Biochemist: The target is a Streptococcus site-specific integrase: MQEIKALVDVLNSREYHQKYADMVLVLSLTGMRYGELTALQLKNIDFQNSRIEITGNYDSVSKIKTLPKTTNSIRTIKVSETVIEAIQRQIVRLSERFQPLSSEDYIFCFERWNQPTTIACFIQILKKYGKQAKIEKNLSSHIFRHSHISFLAESGLPIKSIMDRVGHSNAKMTLEIYSHTTEDMEDKLVNKLDTIF

The starting minibinder is: KVTKKSLKKFLRNLLTEAIKSGGNSKELTIIVKLVEKVKNMKDDKKKDKKKMKSIAKLGIKLAKEGKFPVDKEIIKKVTQ

Modelled complex:
């Protein structure tokens, strides 16, 4: 989380990159996939109850939002004030660039088009400013999801609750992160017990 | 009675209903900026209480002009 905070600070220091800082905040604080983030439309946000309805995935190659065949693939997550504020800032940016806005408009889109920001563009930004934030790991869109799952596991959330929040589509990865995190916590406990005497 | 909590709830309900009703970009931007302004206010500051009452009046005006169906119970909490 500290590396992510440093990245957000670097992105916010740049005149034209605050959108990417807000994208990083949403990814890291919700654990959603990049395609789910870029598929978010204004209608998916419940500002009053601090909830986001995750209804699909935007494929940057095919340039379409894919929707699930059944409603049981849709999930609604409760989000922090930080996430809601990030989205509110993006609404102001959209309002300055696009007239009129619609409930169907994508939230995290290019400044000139209501088309979701491509993963290639986002990764280029991450690589450029990740070095400046002194992040040594290989930057991909998944590092924020990995960090979110690790944080939830460290906070004592059950694996089922973590899966319900981040989605079940990659349960193997979620279980691997959860297992490594809980093993590390147990090791830290044993090491701490060894310091009593 | 207008508080930071009740005003923020009202403005976010207004934002939600404006988006659903197809409110124009000017209306949406004003609502978001009002929510941001309330963020740093305090209930026990006299100057902030005056500002919150003014913000509530502006939000109600926006709801009426845009015909945004804001929850009447939420409106009562910011008008008393």
């Amino acid at each position: 989380m500290q590396e992510i905070k440093a990245l957000v600070d670097v992105l916010n220091s740049r005149e034209y990159h605050q959108k990417y800082a807000d994208m990083v905040l949403v990814l890291s604080l919700t654990g959603m996939r990049y395609g789910e983030l870029t598929a978010l439309q204004l209608k998916n946000i419940d500002f009053q109850n601090s909830r986001i309805e995750i209804t699909g995935n935007y494929d940057s190659v095919s340039k379409i939002k894919t929707l699930p065949k059944t409603t049981n693939s849709i999930r609604t997550i409760k989000v922090s004030e930080t996430v809601i504020e990030a989205i509110q800032r993006q609404i102001v940016r959209l309002s300055e660039r696009f007239q009129p806005l619609s409930s169907e408009d994508y939230i995290f889109c290019f400044e000139r088009w209501n088309q979701p920001t491509t993963i290639a563009c986002f990764i280029q930004i991450l690589k450029k400013y990740g070095k400046q934030a002194k992040i040594e790991k290989n930057l991909s869109s998944h590092i924020f999801r990995h960090s979110h799952i690790s944080f939830l596991a460290e906070s004592g959330l059950p694996i089922k609750s973590i899966m319900d929040r981040v989605g079940h589509s990659n349960a193997k990865m979620t279980l691997e992160i959860y297992s490594h995190t809980t093993e590390d916590m147990e090791d830290k406990l044993v090491n701490k017990l060894d310091t009593i005497f | 009675k207008v508080t930071k909590k009740s005003l923020k709830k009202f403005l976010r309900n207004l934002l939600t209903e404006a988006i659903k009703s197809g409110g124009n970009s000017k209306e949406l931007t004003i609502i978001v900026k009002l929510v941001e302004k309330v963020k740093n206010m305090k209930d026990d500051k006299k100057k902030d209480k005056k500002k919150m009452k003014s913000i509530a009046k502006l939000g109600i005006k926006l709801a009426k002009e845009g015909k945004f169906p804001v929850d009447k119970e939420i409106i009562k909490k910011v008008t008393q």

Structural biologist: All structures and binding effects here are computed predictions, not experimental findings.

Biochemist: Would mutating binder threonine 29 to valine and valine 32 to proline be a gain or a loss for binding?

Structural biologist: A predicted loss. Position 29 trades its hydrogen bond to target Ser95 for packing, and position 32 leaves target Gln88 and Val92 for Ile91. Proline may also strain the binder's second helix.

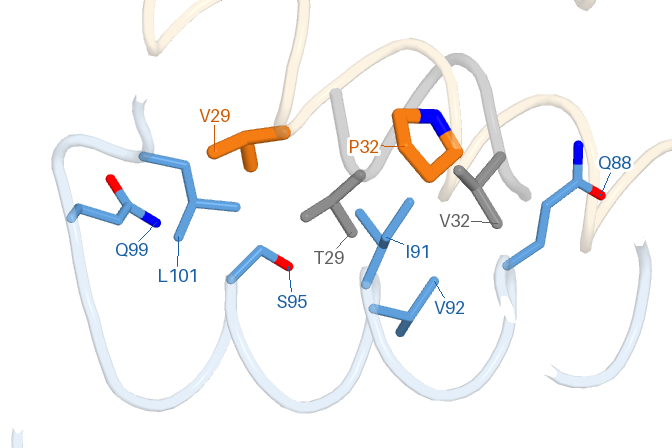
Binder valine 32 to proline and threonine 29 to valine (old gray, new orange), with target Gln88, Val92 and Ser95 (blue). Here and below, any dashes link polar atoms that lie close in one sampled model; the text goes by what most predictions agree on, which may be fewer bonds.

Biochemist: Can a variant with isoleucine 19 to leucine and lysine 76 to alanine out-bind the start?

Structural biologist: It is predicted to, and becomes the working design. In the first helix, Leu19 adds target Leu42 to its Phe47 and Ser103 contacts, perhaps a better hydrophobic fit. The binder shifts, and its Thr16 hydrogen-bonds to the target backbone. Position 76 makes no lasting contact.

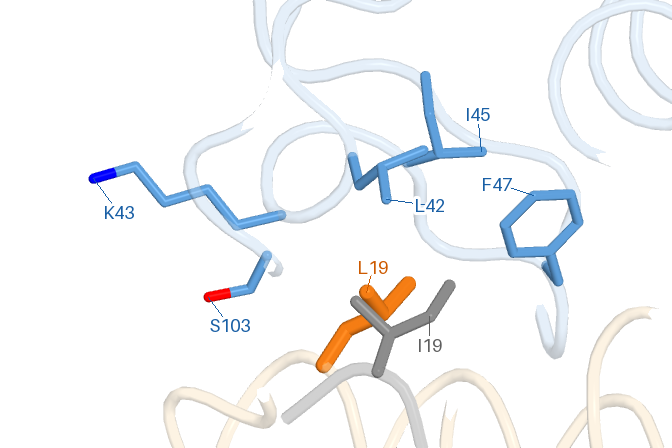
Binder isoleucine 19 to leucine, with target Leu42, Phe47 and Ser103.

Biochemist: What are asparagine 24 to phenylalanine and valine 35 to threonine likely to do to binding?

Structural biologist: Diminish it sharply, the model suggests. Binder Val35 rests against target Gln88, which the more polar threonine only grazes, and binder Arg12 loses its hydrogen bond there. Neither residue at 24 engages the target.

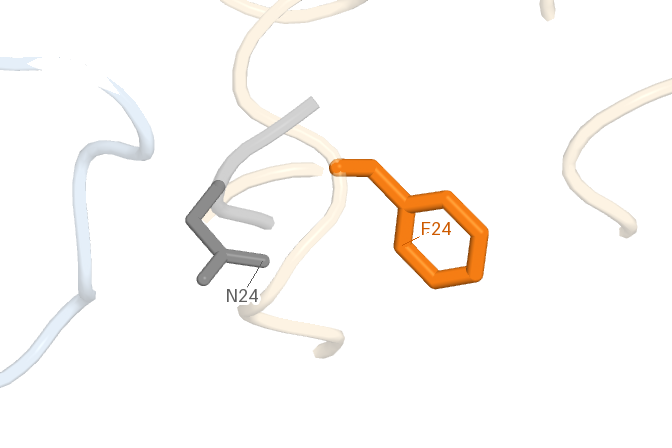
Binder asparagine 24 to phenylalanine, with the old binder overlaid on the new pose.

Biochemist: Would arginine 12 to tyrosine with threonine 29 to aspartate be a gain or a loss?

Structural biologist: A large predicted loss. Binder Arg12 lies against target Phe47, pairs with Glu81 and hydrogen-bonds to Gln88, whereas binder Thr29 makes little contact. Tyrosine cannot supply that salt bridge, but the variant has no reliable placement, so its contacts are unknown.

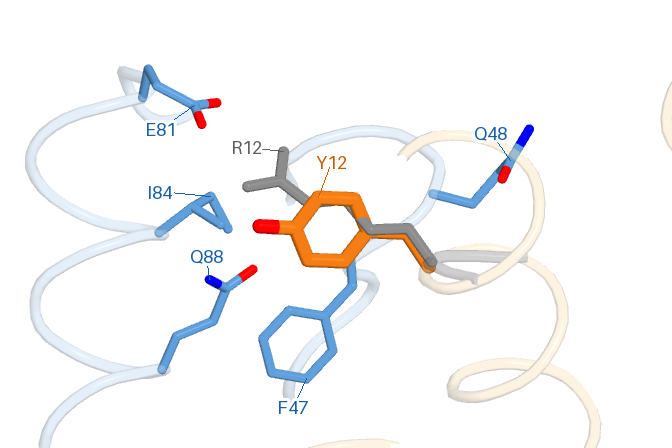
Binder arginine 12 to tyrosine, overlaid on the earlier pose, with target Phe47, Glu81 and Gln88.

Biochemist: Can arginine 12 to threonine, asparagine 13 to methionine and glycine 23 to glutamine beat the working design?

Structural biologist: No, predicted binding falls far short. Positions 12 and 13 still touch target Phe47 and Gln48, and 23 stays clear. However, target Glu81 loses salt bridges to both binder Arg12 and Lys8, a plausible cause.

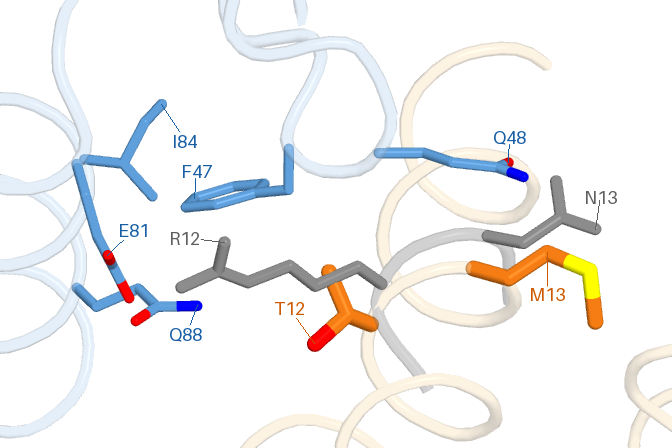
Binder arginine 12 to threonine and asparagine 13 to methionine, with target Phe47, Gln48 and Glu81.

Biochemist: What are valine 32 to leucine and lysine 33 to arginine likely to do?

Structural biologist: Greatly weaken predicted binding. Binder Val32 sits against target Ile91 and Val92, while binder Lys33 only skims the surface. Leucine may fit poorly, but this variant cannot be placed with confidence, so contacts cannot confirm that.

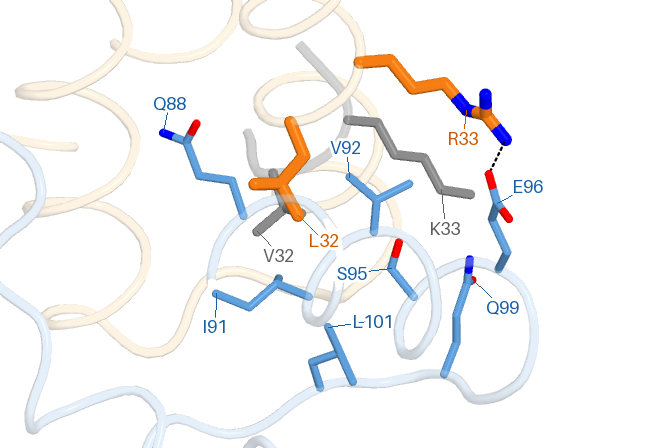
Binder valine 32 to leucine and lysine 33 to arginine, with target Ile91, Val92 and Ser95.

Biochemist: Would serine 25 to histidine with lysine 39 to serine be a gain or a loss?

Structural biologist: A predicted gain, and both carry forward. The pose shifts, and where Ser25 made glancing contact, His25 nestles against target Val92, Ser95 and Glu96, hydrogen-bonding to Ser95 and the backbone of the other two. Ser39 removes a positive charge near target Arg89, probably easing repulsion. Either mutation could be responsible.

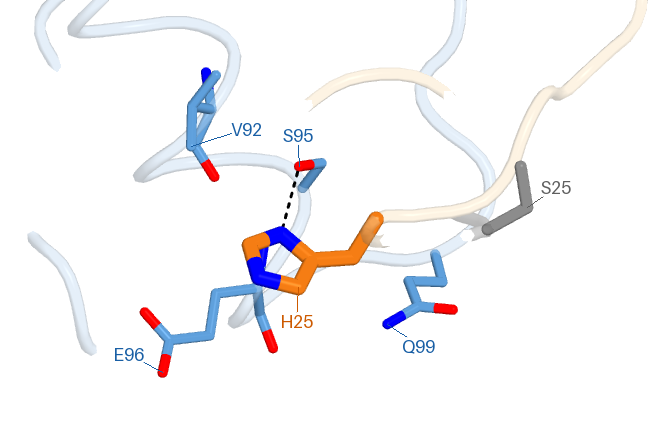
Binder serine 25 to histidine, overlaid in the new pose, with target Val92, Ser95 and Glu96.

Biochemist: Can leucine 15 to phenylalanine, valine 35 to serine and glycine 66 to serine improve on that?

Structural biologist: Yes, predicted binding improves, and all three join the working design. Phe15 keeps target Phe47 and Gln88 and also reaches Ile91, perhaps filling that hydrophobic patch better. Position 35 stays marginal and 66 stays off the interface. Binder Lys8 gains a salt bridge to target Glu85, and binder Gly22 a backbone hydrogen bond to target Leu101.

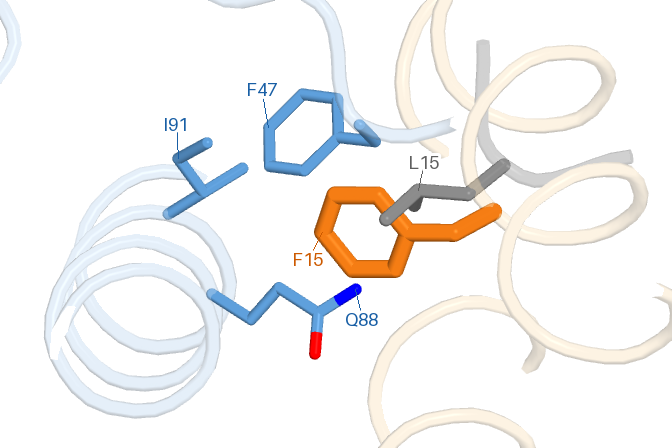
Binder leucine 15 to phenylalanine, with target Phe47, Gln88 and Ile91.

Biochemist: What should phenylalanine 15 to leucine, histidine 25 to asparagine and valine 32 to tyrosine do?

Structural biologist: Diminish modelled binding. Leu15 gives up target Ile91, and Asn25 keeps the hydrogen bonds but loses packing against target Val92. Tyr32 also leaves Val92 and hydrogen-bonds to target Arg89, which loses its salt bridge with binder Glu36. Reduced hydrophobic contact may be the cost.

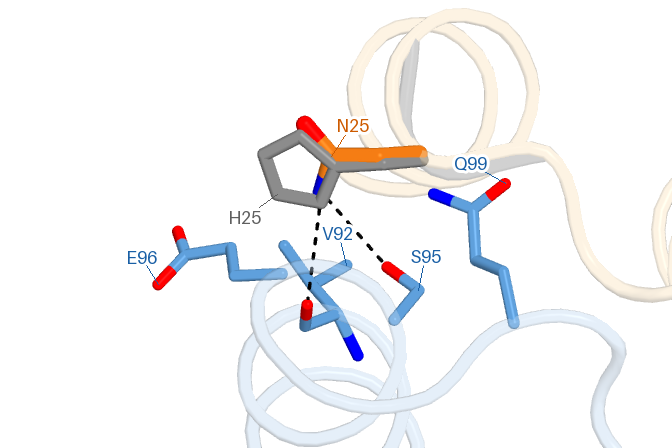
Binder histidine 25 to asparagine, with target Val92, Ser95 and Glu96.

Biochemist: Would serine 21 to glutamine, lysine 37 to glutamine and glutamate 65 to aspartate be a gain or a loss?

Structural biologist: Neither, by prediction, so the working design stands. None of these positions holds a steady target contact before or after.

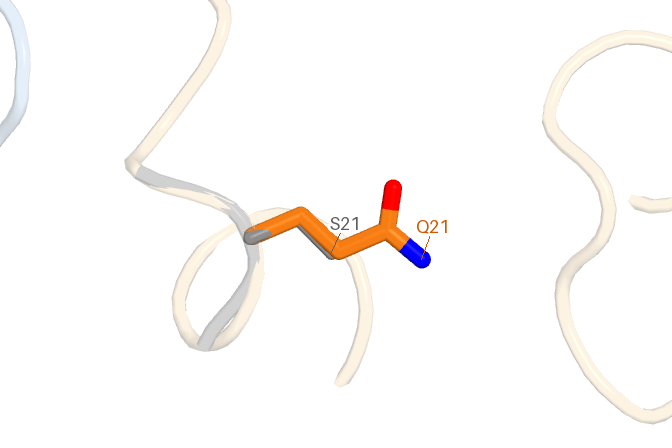
Binder serine 21 to glutamine.

Biochemist: Can a variant with asparagine 24 to serine and leucine 34 to methionine out-bind the working design?

Structural biologist: No, it is predicted to fall short. Position 24 still brushes target Gln99 and 34 stays clear, so their contacts don't explain it. Elsewhere, salt bridges to target Glu85 and Arg89 disappear.

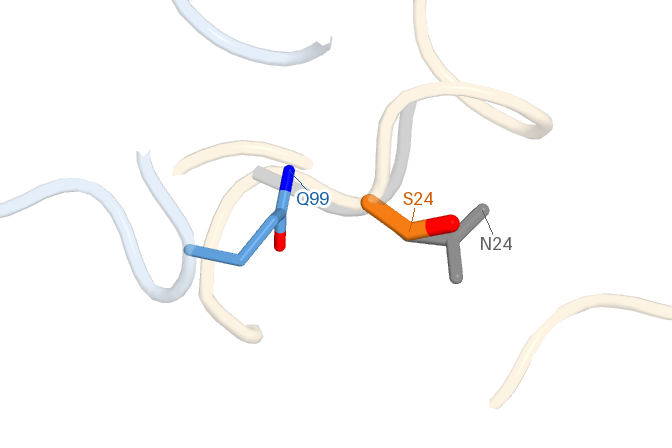
Binder asparagine 24 to serine, with target Gln99.

Biochemist: What are glutamate 17 to valine and glutamate 27 to glutamine likely to do?

Structural biologist: Likely nothing to computed binding, and they aren't kept. Neither position engages the target. New hydrogen bonds to target Gln48 may offset the one lost at Leu101.

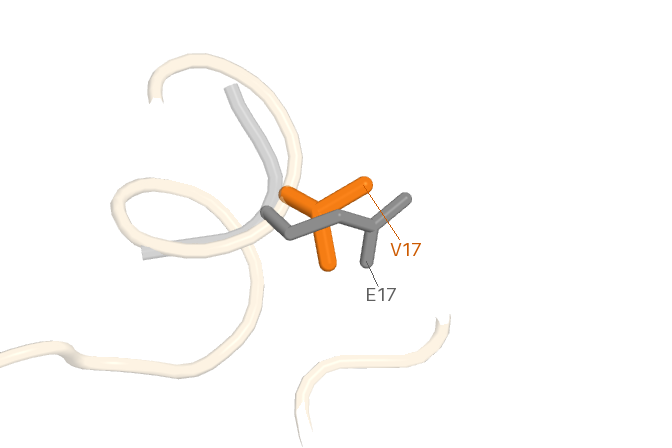
Binder glutamate 17 to valine.

Biochemist: Would asparagine 13 to glutamine, glycine 23 to alanine and asparagine 24 to tyrosine be a gain or a loss?

Structural biologist: This round is a predicted loss. Gln13 touches target Gln48 without the former hydrogen bond, and position 24 remains peripheral. The binder loop loses its backbone bonds to target Gln99 and Leu101, possibly because they rely on glycine's flexibility.

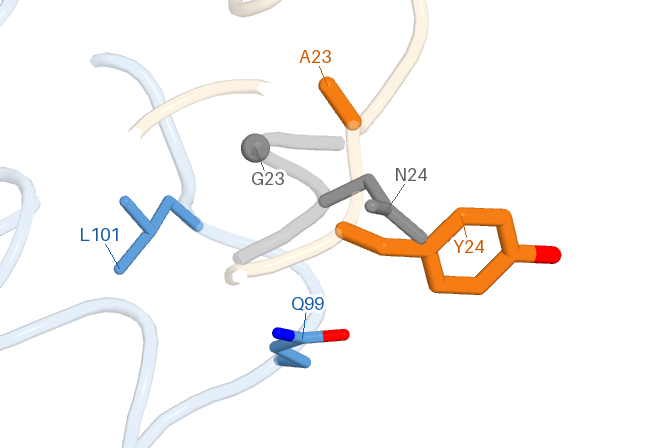
Binder glycine 23 to alanine and asparagine 24 to tyrosine, with target Gln99 and Leu101.

Biochemist: Can glycine 22 to alanine with histidine 25 to arginine beat the working design?

Structural biologist: No, modelled binding is weaker. Ala22 loses the backbone bond to target Leu101. Arg25 still meets target Ser95 and Glu96, but lacks histidine's hydrogen bonds and Val92 packing.

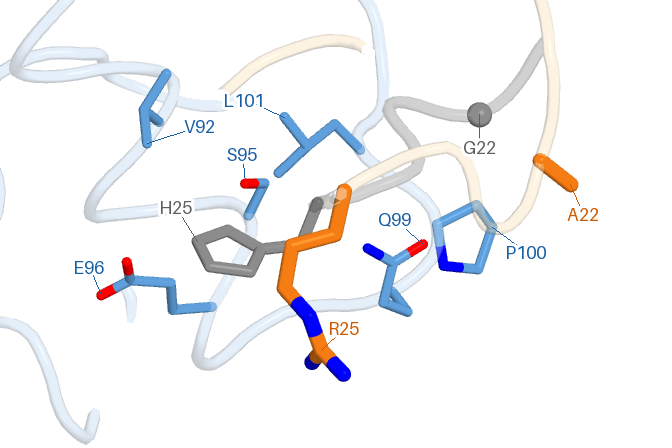
Binder histidine 25 to arginine and glycine 22 to alanine, with target Val92, Ser95 and Leu101.

Biochemist: What are glycine 22 to leucine and threonine 29 to lysine likely to do?

Structural biologist: Reduce predicted binding. Leu22 leans on target Pro100, and Lys29 meets target Val92 more fully than threonine, but this apparently cannot replace the lost backbone bond to Leu101.

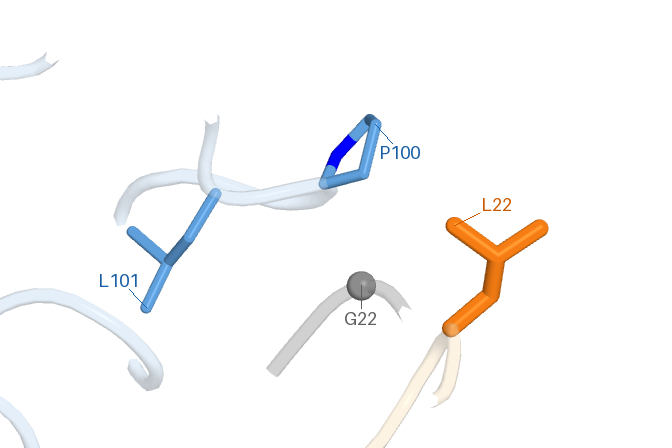
Binder glycine 22 to leucine, with target Pro100 and Leu101.

Biochemist: Which design comes out best?

Structural biologist: The one combining the mutations of rounds two, seven and eight, predicted to bind far better than the start, with a confidently modelled interface: KVTKKSLKKFLRNLFTEALKSGGNHKELTIIVKLSEKVSNMKDDKKKDKKKMKSIAKLGIKLAKESKFPVDKEIIAKVTQ

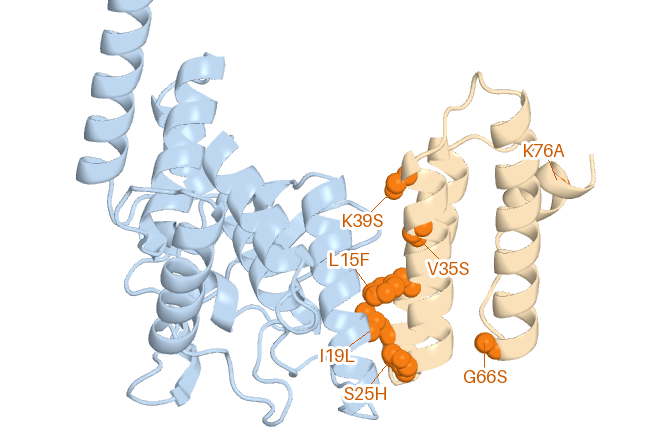
The final complex, with target pale blue, binder pale orange and mutated side chains as orange spheres.

Biochemist: What does this target want from a binder?

Structural biologist: The predictions favor hydrophobic binder residues, Phe15, Leu19 and a compact Val32, across target Phe47, Ile91 and Val92. Binder Arg12 also covers Phe47 and bonds to target Ser50, while binder His25 both packs and hydrogen-bonds around target Ser95. Charges are complementary: binder Lys8 faces target Glu81 and Glu85, and binder Glu36 faces target Arg89. Small polar binder residues, Asn13 and Ser39, bond to target Gln48 and Glu85, and glycines at 22 and 23 offer backbone bonds to the target's loop.

The predictions discourage replacing binder Arg12, His25 or those glycines, putting proline or larger residues at 32, and perhaps positive charge at 39. Because the mutations came in groups, each single-position preference remains an inference.